User: A tryptophan set among acidic side chains marks this site on a MafI family immunity protein from Actinomycetes. The binder is a nanobody, and numbering runs sequentially along each chain, without an antibody scheme.

Target: MNHTQYPQYRSRLIELLNDSPITRAKVIQDVRELIVVGEYDLAFDTLCEWIYEDDLPISTAYHARLQELADEMNAVELVQALLEQVKDPK

Starting nanobody: QVQLVESGGGLVQAGGSLRLSCAASGRTLRFNARGWFRQAPGKEREIVGAISGRRGNTYYADSVRGRVTISRDYAQNTVYLQMNSLKPEDTAVYYCAAARPRAGGIFIEEEDYDYWGQGTQVTVSS

Co-folded model of the target and the binder:
């Protein structure tokens, strides 16, 4: 994809971060900085990897939002691994 | 705790080959960067090579470049070090190491790694 399409990634990644289950302040700061400098693939990787590393629960809806980006971020396998952590409280 | 377990070490003749394995416990460290280090008797521990997280970029120290290959099996949570054309100077204890997730490239320093295996002995006889 060319750079003219990247504005959608920035806003979508910021929303994914803000809605994520991550509570580690350093991780949140690091991911935000990657988004600001346009390292979208690395930001997405870091976000998903910490959700996985800390075994954090995510909703079905949140996982679906990750899936929307998975192909474009070349992260299908990583996002699929997060299915184990999908939990919908009700 | 997180555990890294090396296997596949042993005695081999010069010119031979050996494949080391580094398995991580459970699902932990599956997508994290891994490194291989070695320590010969009386020497400092040194990097052999590293593989970045899930993007899979590799680094090899000059002393082994062209003779070693790092590969990864994400399903088995295992990293391999294939060593060919072994020389007596390759004799060492080989350690697997892993880093927690963080932004950026290939980690070549010991302090970049958070978890370490117990090591496996490789002895290359002439």
């Amino acid at each position: 994809m060319n750079h003219t399409q990247y504005p959608q990634y920035r806003s979508r990644l910021i929303e994914l971060l803000n809605d994520s289950p991550i509570t580690r302040a350093k991780v949140i700061q690091d991911v935000r900085e990657l988004i600001v400098v346009g390292e979208y693939d690395l930001a997405f990787d870091t976000l998903c990897e910490w959700i996985y590393e800390d075994d954090l629960p995510i909703s079905t809806a949140y996982h679906a939002r990750l899936q929307e980006l998975a192909d474009e971020m070349n992260a299908v396998e990583l996002v699929q691994a997060l299915l184990e952590q999908v939990k919908d409280p009700k | 705790q997180v555990q890294l377990v090396e296997s596949g070490g042993g005695l081999v003749q010069a010119g031979g080959s050996l494949r080391l394995s580094c398995a991580a416990s459970g699902r932990t460290l599956r997508f994290n960067a891994r490194g291989w280090f070695r320590q010969a008797p009386g020497k400092e521990r040194e990097i052999v090579g590293a593989i970045s997280g899930r993007r899979g970029n590799t680094y090899y120290a000059d002393s082994v470049r062209g003779r070693v290959t790092i590969s990864r099996d994400y399903a088995q949570n295992t990293v391999y070090l294939q060593m060919n054309s072994l020389k007596p100077e390759d004799t060492a204890v080989y350690y697997c190491a892993a880093a927690r997730p963080r932004a950026g490239g290939i980690f070549i320093e010991e302090e970049d790694y958070d978890y370490w295996g117990q090591g496996t002995q490789v002895t290359v006889s002439s």

What surrounds that tryptophan?

Model: Target W50 lies on a mostly helical surface, with acidic D45, E49 and E53, aromatic Y52, and nonpolar L34, A75, L78 and A81. All structures and binding effects here are computed estimates, which only experiments could confirm. Each nanobody mutant is compared with the parent, the best design so far.

User: What does G104H do in CDR3?

Model: G104 has no steady contact with the target. Predicted affinity is essentially unchanged, and the parent stays. The histidine only grazes target L34, probably too lightly to matter, although nanobody L29 gains a backbone hydrogen bond to target E53.

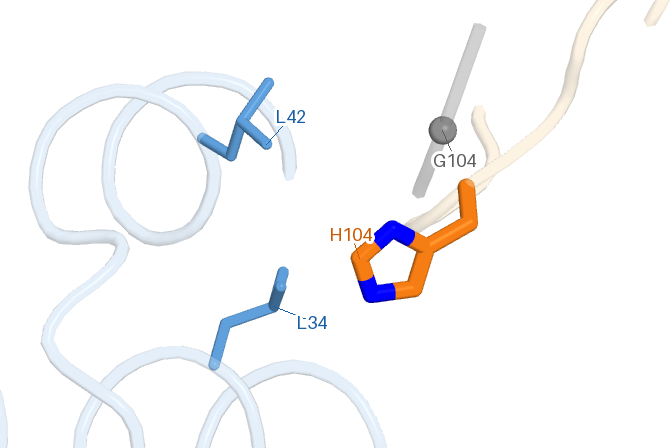
G104H near target L34 and L42, with the old side chain gray, the new one orange and target residues blue. Only one of the repeated predictions is pictured each time, with dashes for its possible hydrogen bonds; the text follows the consensus of the predictions, so the two can differ.

User: And R30N+G104A?

Model: In CDR1, R30 rests against target Y52 and forms a salt bridge with E84, while G104 has no lasting partner. The pair is computed to be unfavorable, and no reliable binding arrangement emerges. Losing arginine's reach and charge may matter, but the alanine could also contribute.

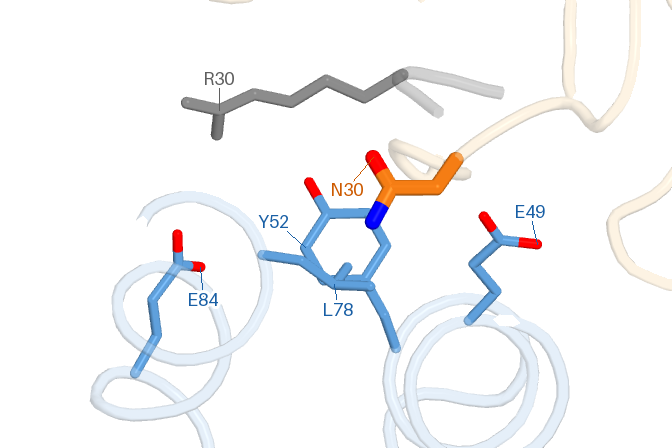
R30N laid onto the parent's pose, with target Y52 and E84.

User: How about R27T+R30W?

Model: Both CDR1 arginines contact target Y52 and E84. R27 also hydrogen-bonds to Y52 and Q85 and pairs with D55. Predicted affinity decreases. The mutant's placement is uncertain, but removing two positive charges beside acidic residues is a plausible cause.

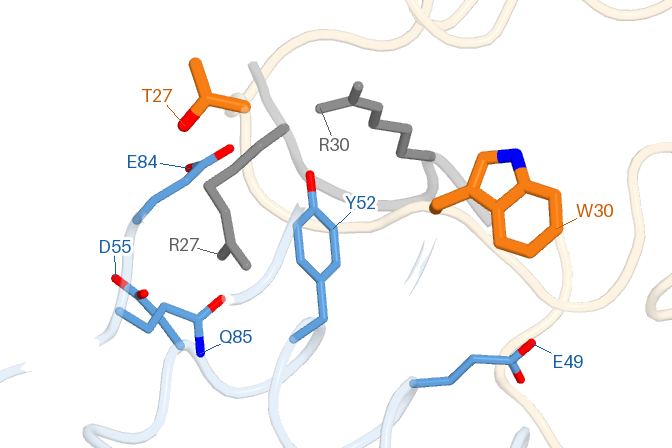
R27T+R30W laid onto the parent's pose, with target Y52, D55, E84 and Q85.

User: What happens with Y115N?

Model: This CDR3 tyrosine only brushes target E53. The substitution is computed to be unfavorable, leaving no dependable model of the complex. So faint a contact does not explain the result; perhaps the ring supports the loop's shape.

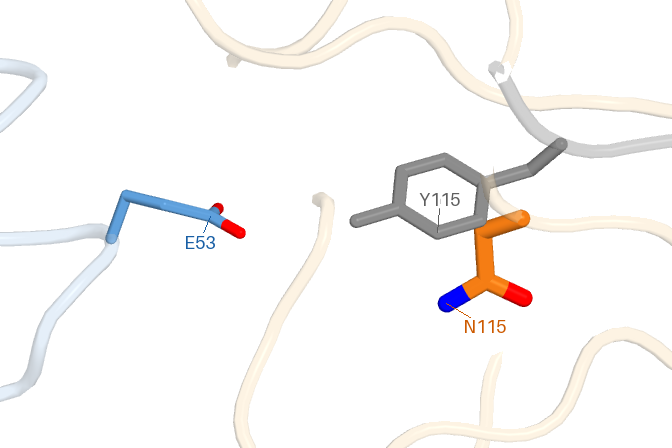
Y115N beside target E53.

User: What about A103G?

Model: A103, in CDR3, leans on target L34. Predicted affinity increases, and this mutant becomes the parent. G103 makes a backbone hydrogen bond to target T46, though nanobody R27 loses its bond to the backbone of target Y52. With no side chain, glycine probably lets the loop approach the helix more closely.

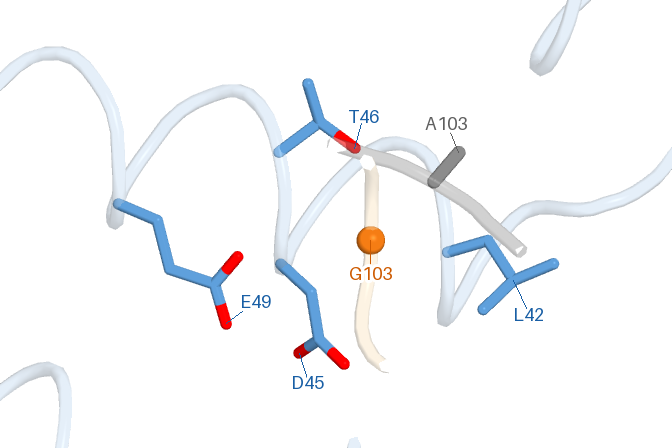
A103G with the old binder laid onto the new pose, near target D45, T46 and E49.

User: How does R102Q+G103D fare?

Model: Both CDR3 residues meet target T46, R102 faintly and G103 through its backbone bond. The combination is computed to be strongly unfavorable. No trustworthy arrangement is found. Removing a positive charge and adding a negative one probably suits this acidic surface poorly, and aspartate may also crowd the loop.

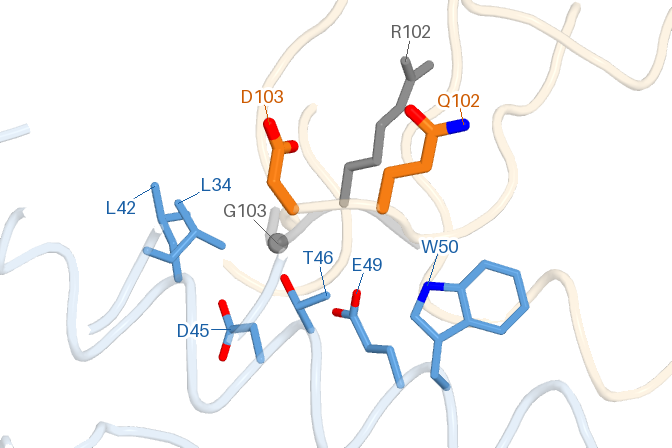
R102Q+G103D near target D45, T46, E49 and W50.

User: And R55T+P101A?

Model: R55, in CDR2, hydrogen-bonds to the backbone of target M73. P101, in CDR3, nestles against target E49, W50 and E53, with a backbone bond to W50. Predicted affinity decreases sharply. The docking becomes uncertain, possibly because threonine lacks arginine's reach or alanine lacks proline's rigid ring.

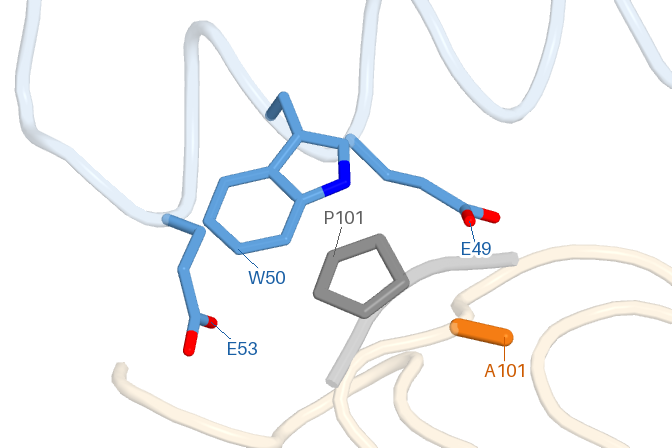
P101A laid onto the parent's pose, with target E49, W50 and E53.

User: What does G103K do?

Model: It replaces the glycine bonded to target T46, and is computed to be unfavorable. The lysine lies against target D30 and L34 and forms salt bridges with D30 and E33, while nanobody R27 gains contacts too. But the T46 bond disappears, suggesting that a close backbone approach is worth more here than added charge pairs.

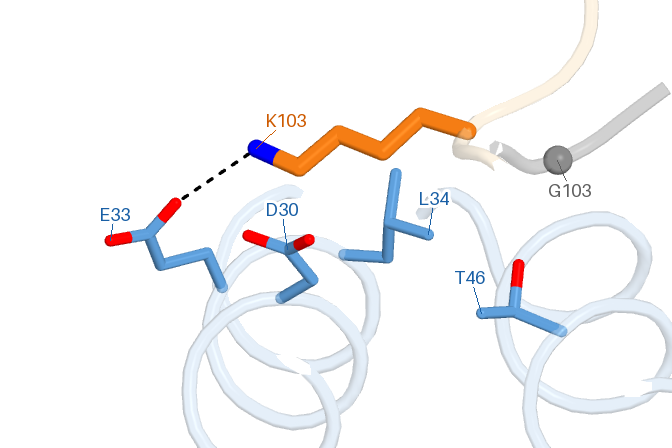
G103K with the old binder laid onto the new pose, near target D30, E33, L34 and T46.

User: What about Y115W?

Model: In the current parent, Y115 hydrogen-bonds to target E53. With tryptophan, predicted affinity decreases. The larger ring merely skims E53 and lacks tyrosine's hydroxyl. Together with the asparagine result, this suggests that tyrosine's particular shape and polar tip suit the position.

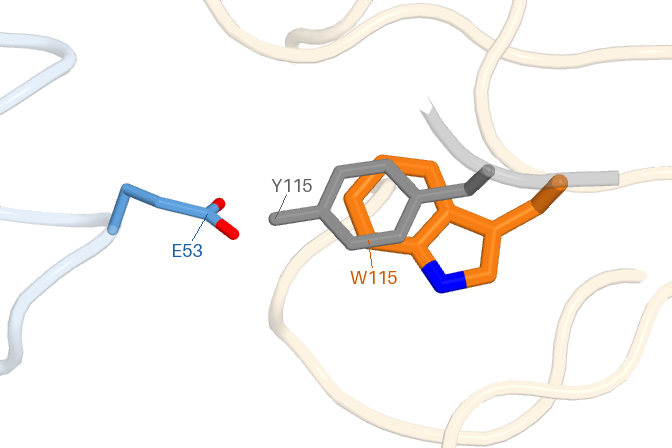
Y115W beside target E53.

User: How does T28R+F31W compare?

Model: In CDR1, T28 makes no steady contact, while F31 sits against target Y52, L78 and A81. The pair is computed to be favorable and is carried forward. W31 keeps those partners and adds target E77, so the broader ring may cover the patch better. R28 has no stable partner, but its charge could help near an acidic surface, so neither substitution can take sole credit.

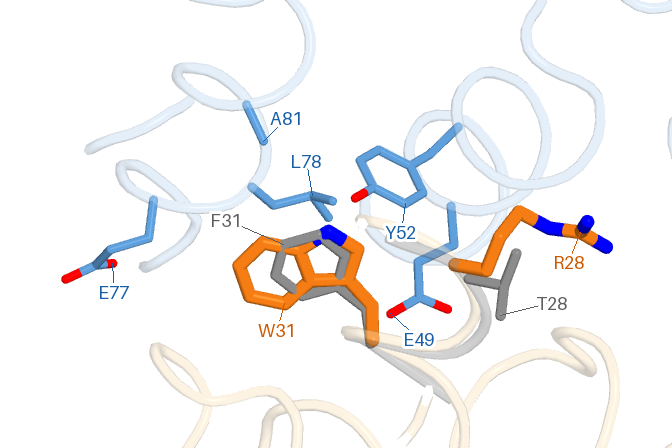
T28R+F31W, with target Y52, E77, L78 and A81.

User: And W31L?

Model: W31 spans target Y52, E77, L78 and A81. A large decrease in predicted affinity follows, and the nanobody has no well-defined position. Leucine is nonpolar too, so the likely problem is losing the broad, flat ring that both phenylalanine and tryptophan provide.

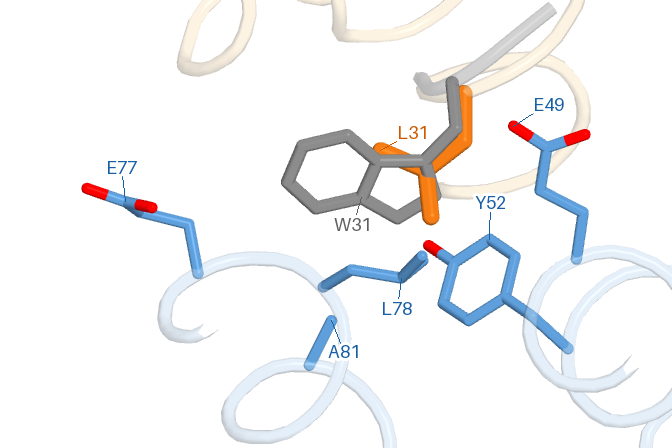
W31L near target Y52, E77, L78 and A81.

User: What happens with R55N+G103W?

Model: R55 now forms a salt bridge with target D45, and G103 bonds to T46. This mutant is computed to be highly unfavorable. N55 finds no steady partner, while W103 settles against target L34 and L42 without the T46 bond. The added nonpolar contact apparently cannot offset the lost polar ones.

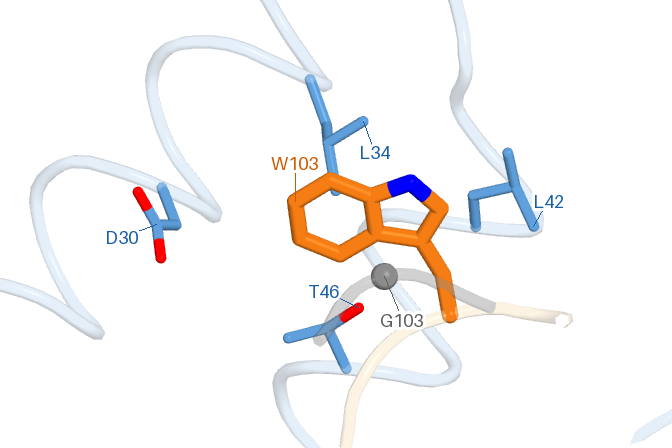
G103W near target L34, L42 and T46.

User: How about R27K+R55S?

Model: R27 contacts target Y52, D55, E84 and Q85, and R55 pairs with D45. Predicted affinity decreases. K27 holds Y52 and D55 but misses E84 and Q85, and S55 has no lasting contact. Nanobody N32 also loses its bond to target E53, which R28 now touches. Arginine's long, branched end may matter at either substituted position.

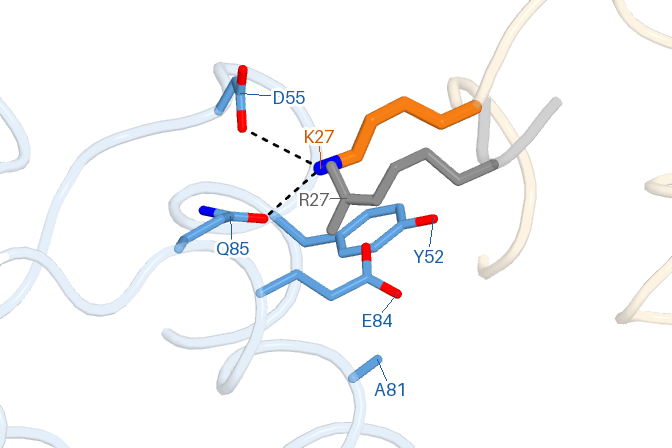
R27K with target Y52, D55, E84 and Q85.

User: What does G104L do?

Model: G104 now lightly touches target L42 and T46. Leucine is computed to be unfavorable. It makes no steady contact, and two interactions vanish elsewhere: nanobody N32 with target E53, and nanobody R54 with target E49. The loop may shift, though histidine's tolerance in the starting design argues against bulk alone as the reason.

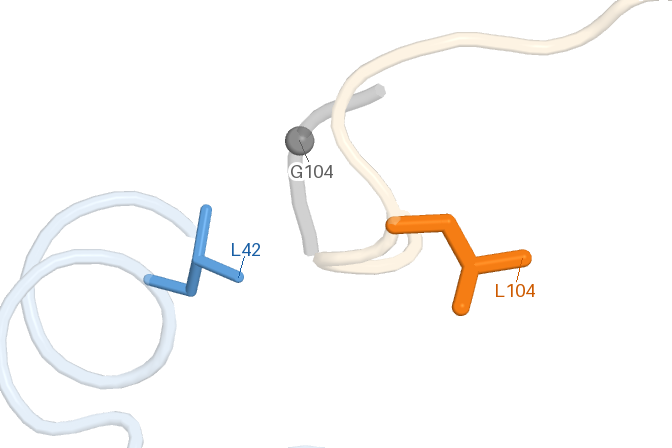
G104L beside target L42.

User: And R27S+R100I?

Model: R27 holds its network around target Y52 and D55. R100, in CDR3, lies against target W50, close to the like charge of target R24. Predicted affinity decreases steeply, and no convincing complex emerges. Serine probably cannot span R27's network, but isoleucine's share of the effect is unknown.

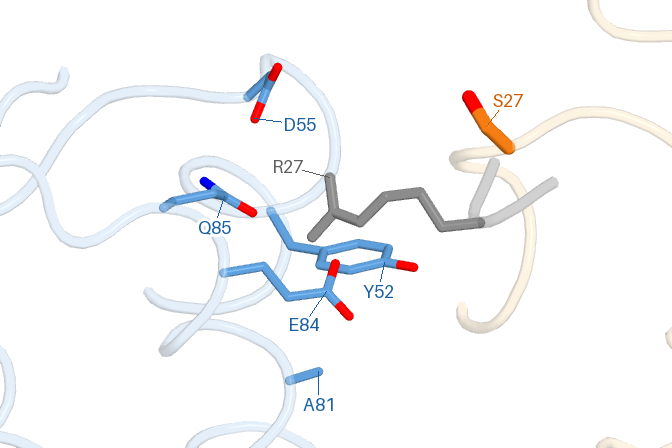
R27S near target Y52, D55, E84 and Q85.

User: What about R100K+R102I?

Model: R100 rests on target W50 near R24, and R102 grazes T46. The pair is computed to be unfavorable. K100 scarcely reaches W50, and I102 just brushes target D30. CDR1 gains some contacts, but nanobody R27 loses target E84, and nanobody N32 and Y115 lose their bonds to E53. Poorer coverage of W50 may contribute.

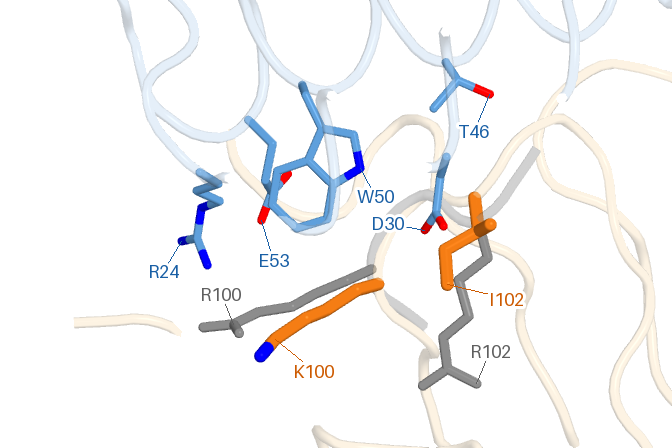
R100K+R102I with target R24, D30, T46 and W50.

User: How does R54F+R100L fare?

Model: R54, in CDR2, forms salt bridges with target D45 and E49, bonds to the N74 backbone and lies across A75 and L78. R100 sits on target W50, near R24. Predicted affinity increases greatly, making this the parent. F54 keeps only A75 and L78, while L100 contacts W50 and E53 without the charge repulsion. CDR1 also trades contacts, with R28 reaching target E53, R27 losing E84 and W31 losing E77. Nonpolar side chains probably suit these spots, and burying them avoids the cost of stripping water from arginine, but their separate effects are unresolved.

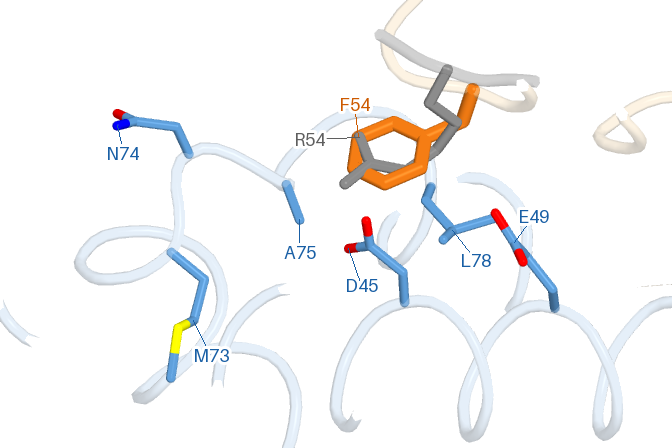
R54F with target D45, E49, N74, A75 and L78.

User: And R30N+W31R?

Model: R30 lies against target Y52 and hydrogen-bonds to it, while W31 covers Y52, L78 and A81. The combination is computed to be very unfavorable. N30 keeps only the hydrogen bond, and R31 touches only Y52. Uncovering L78 and A81 is a likely cause, consistent with W31L, though R30N may contribute.

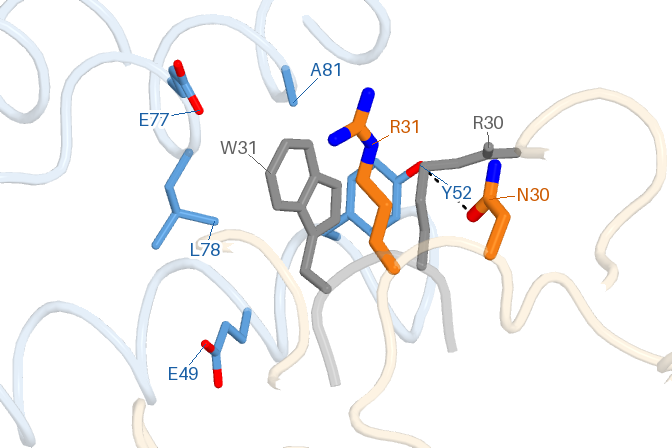
R30N+W31R with target Y52, L78 and A81.

User: Which design comes out best overall?

Model: The one carrying T28R+F31W+R54F+R100L+A103G. Its predicted affinity is far above the starting design's, and its interface is modelled with moderate confidence.

Final nanobody: QVQLVESGGGLVQAGGSLRLSCAASGRRLRWNARGWFRQAPGKEREIVGAISGFRGNTYYADSVRGRVTISRDYAQNTVYLQMNSLKPEDTAVYYCAAALPRGGGIFIEEEDYDYWGQGTQVTVSS

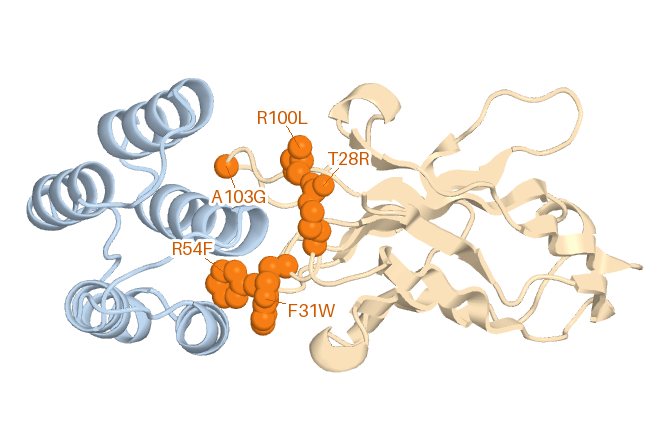
The final complex, with the target pale blue, the binder pale orange and side chains that differ from the start as orange spheres.

User: What does this target want from a binder?

Model: The predictions favor nonpolar contacts bordered by long, positive side chains. Nanobody position 31 does best with a large aromatic ring over target Y52, L78 and A81. F54 on target A75 and L78 and L100 on W50 are favored as a pair, with P101 also against W50. Glycine is preferred at 103, where the backbone bonds to target T46, and tyrosine at 115.

At the edges, the best model has nanobody R27 pairing with target D55, R28 with E53 and R55 with D45, while R30 lies on Y52. The evidence for these arginines comes only from combined substitutions.

The predictions argue against side chains at 103, leucine at 31 or 104, and shortening the arginines at 27, 30 and 55. Salt bridges alone are a poor guide, even on this acidic target: predicted affinity decreases when K103 adds them, and increases greatly in the mutant that gives up those of R54.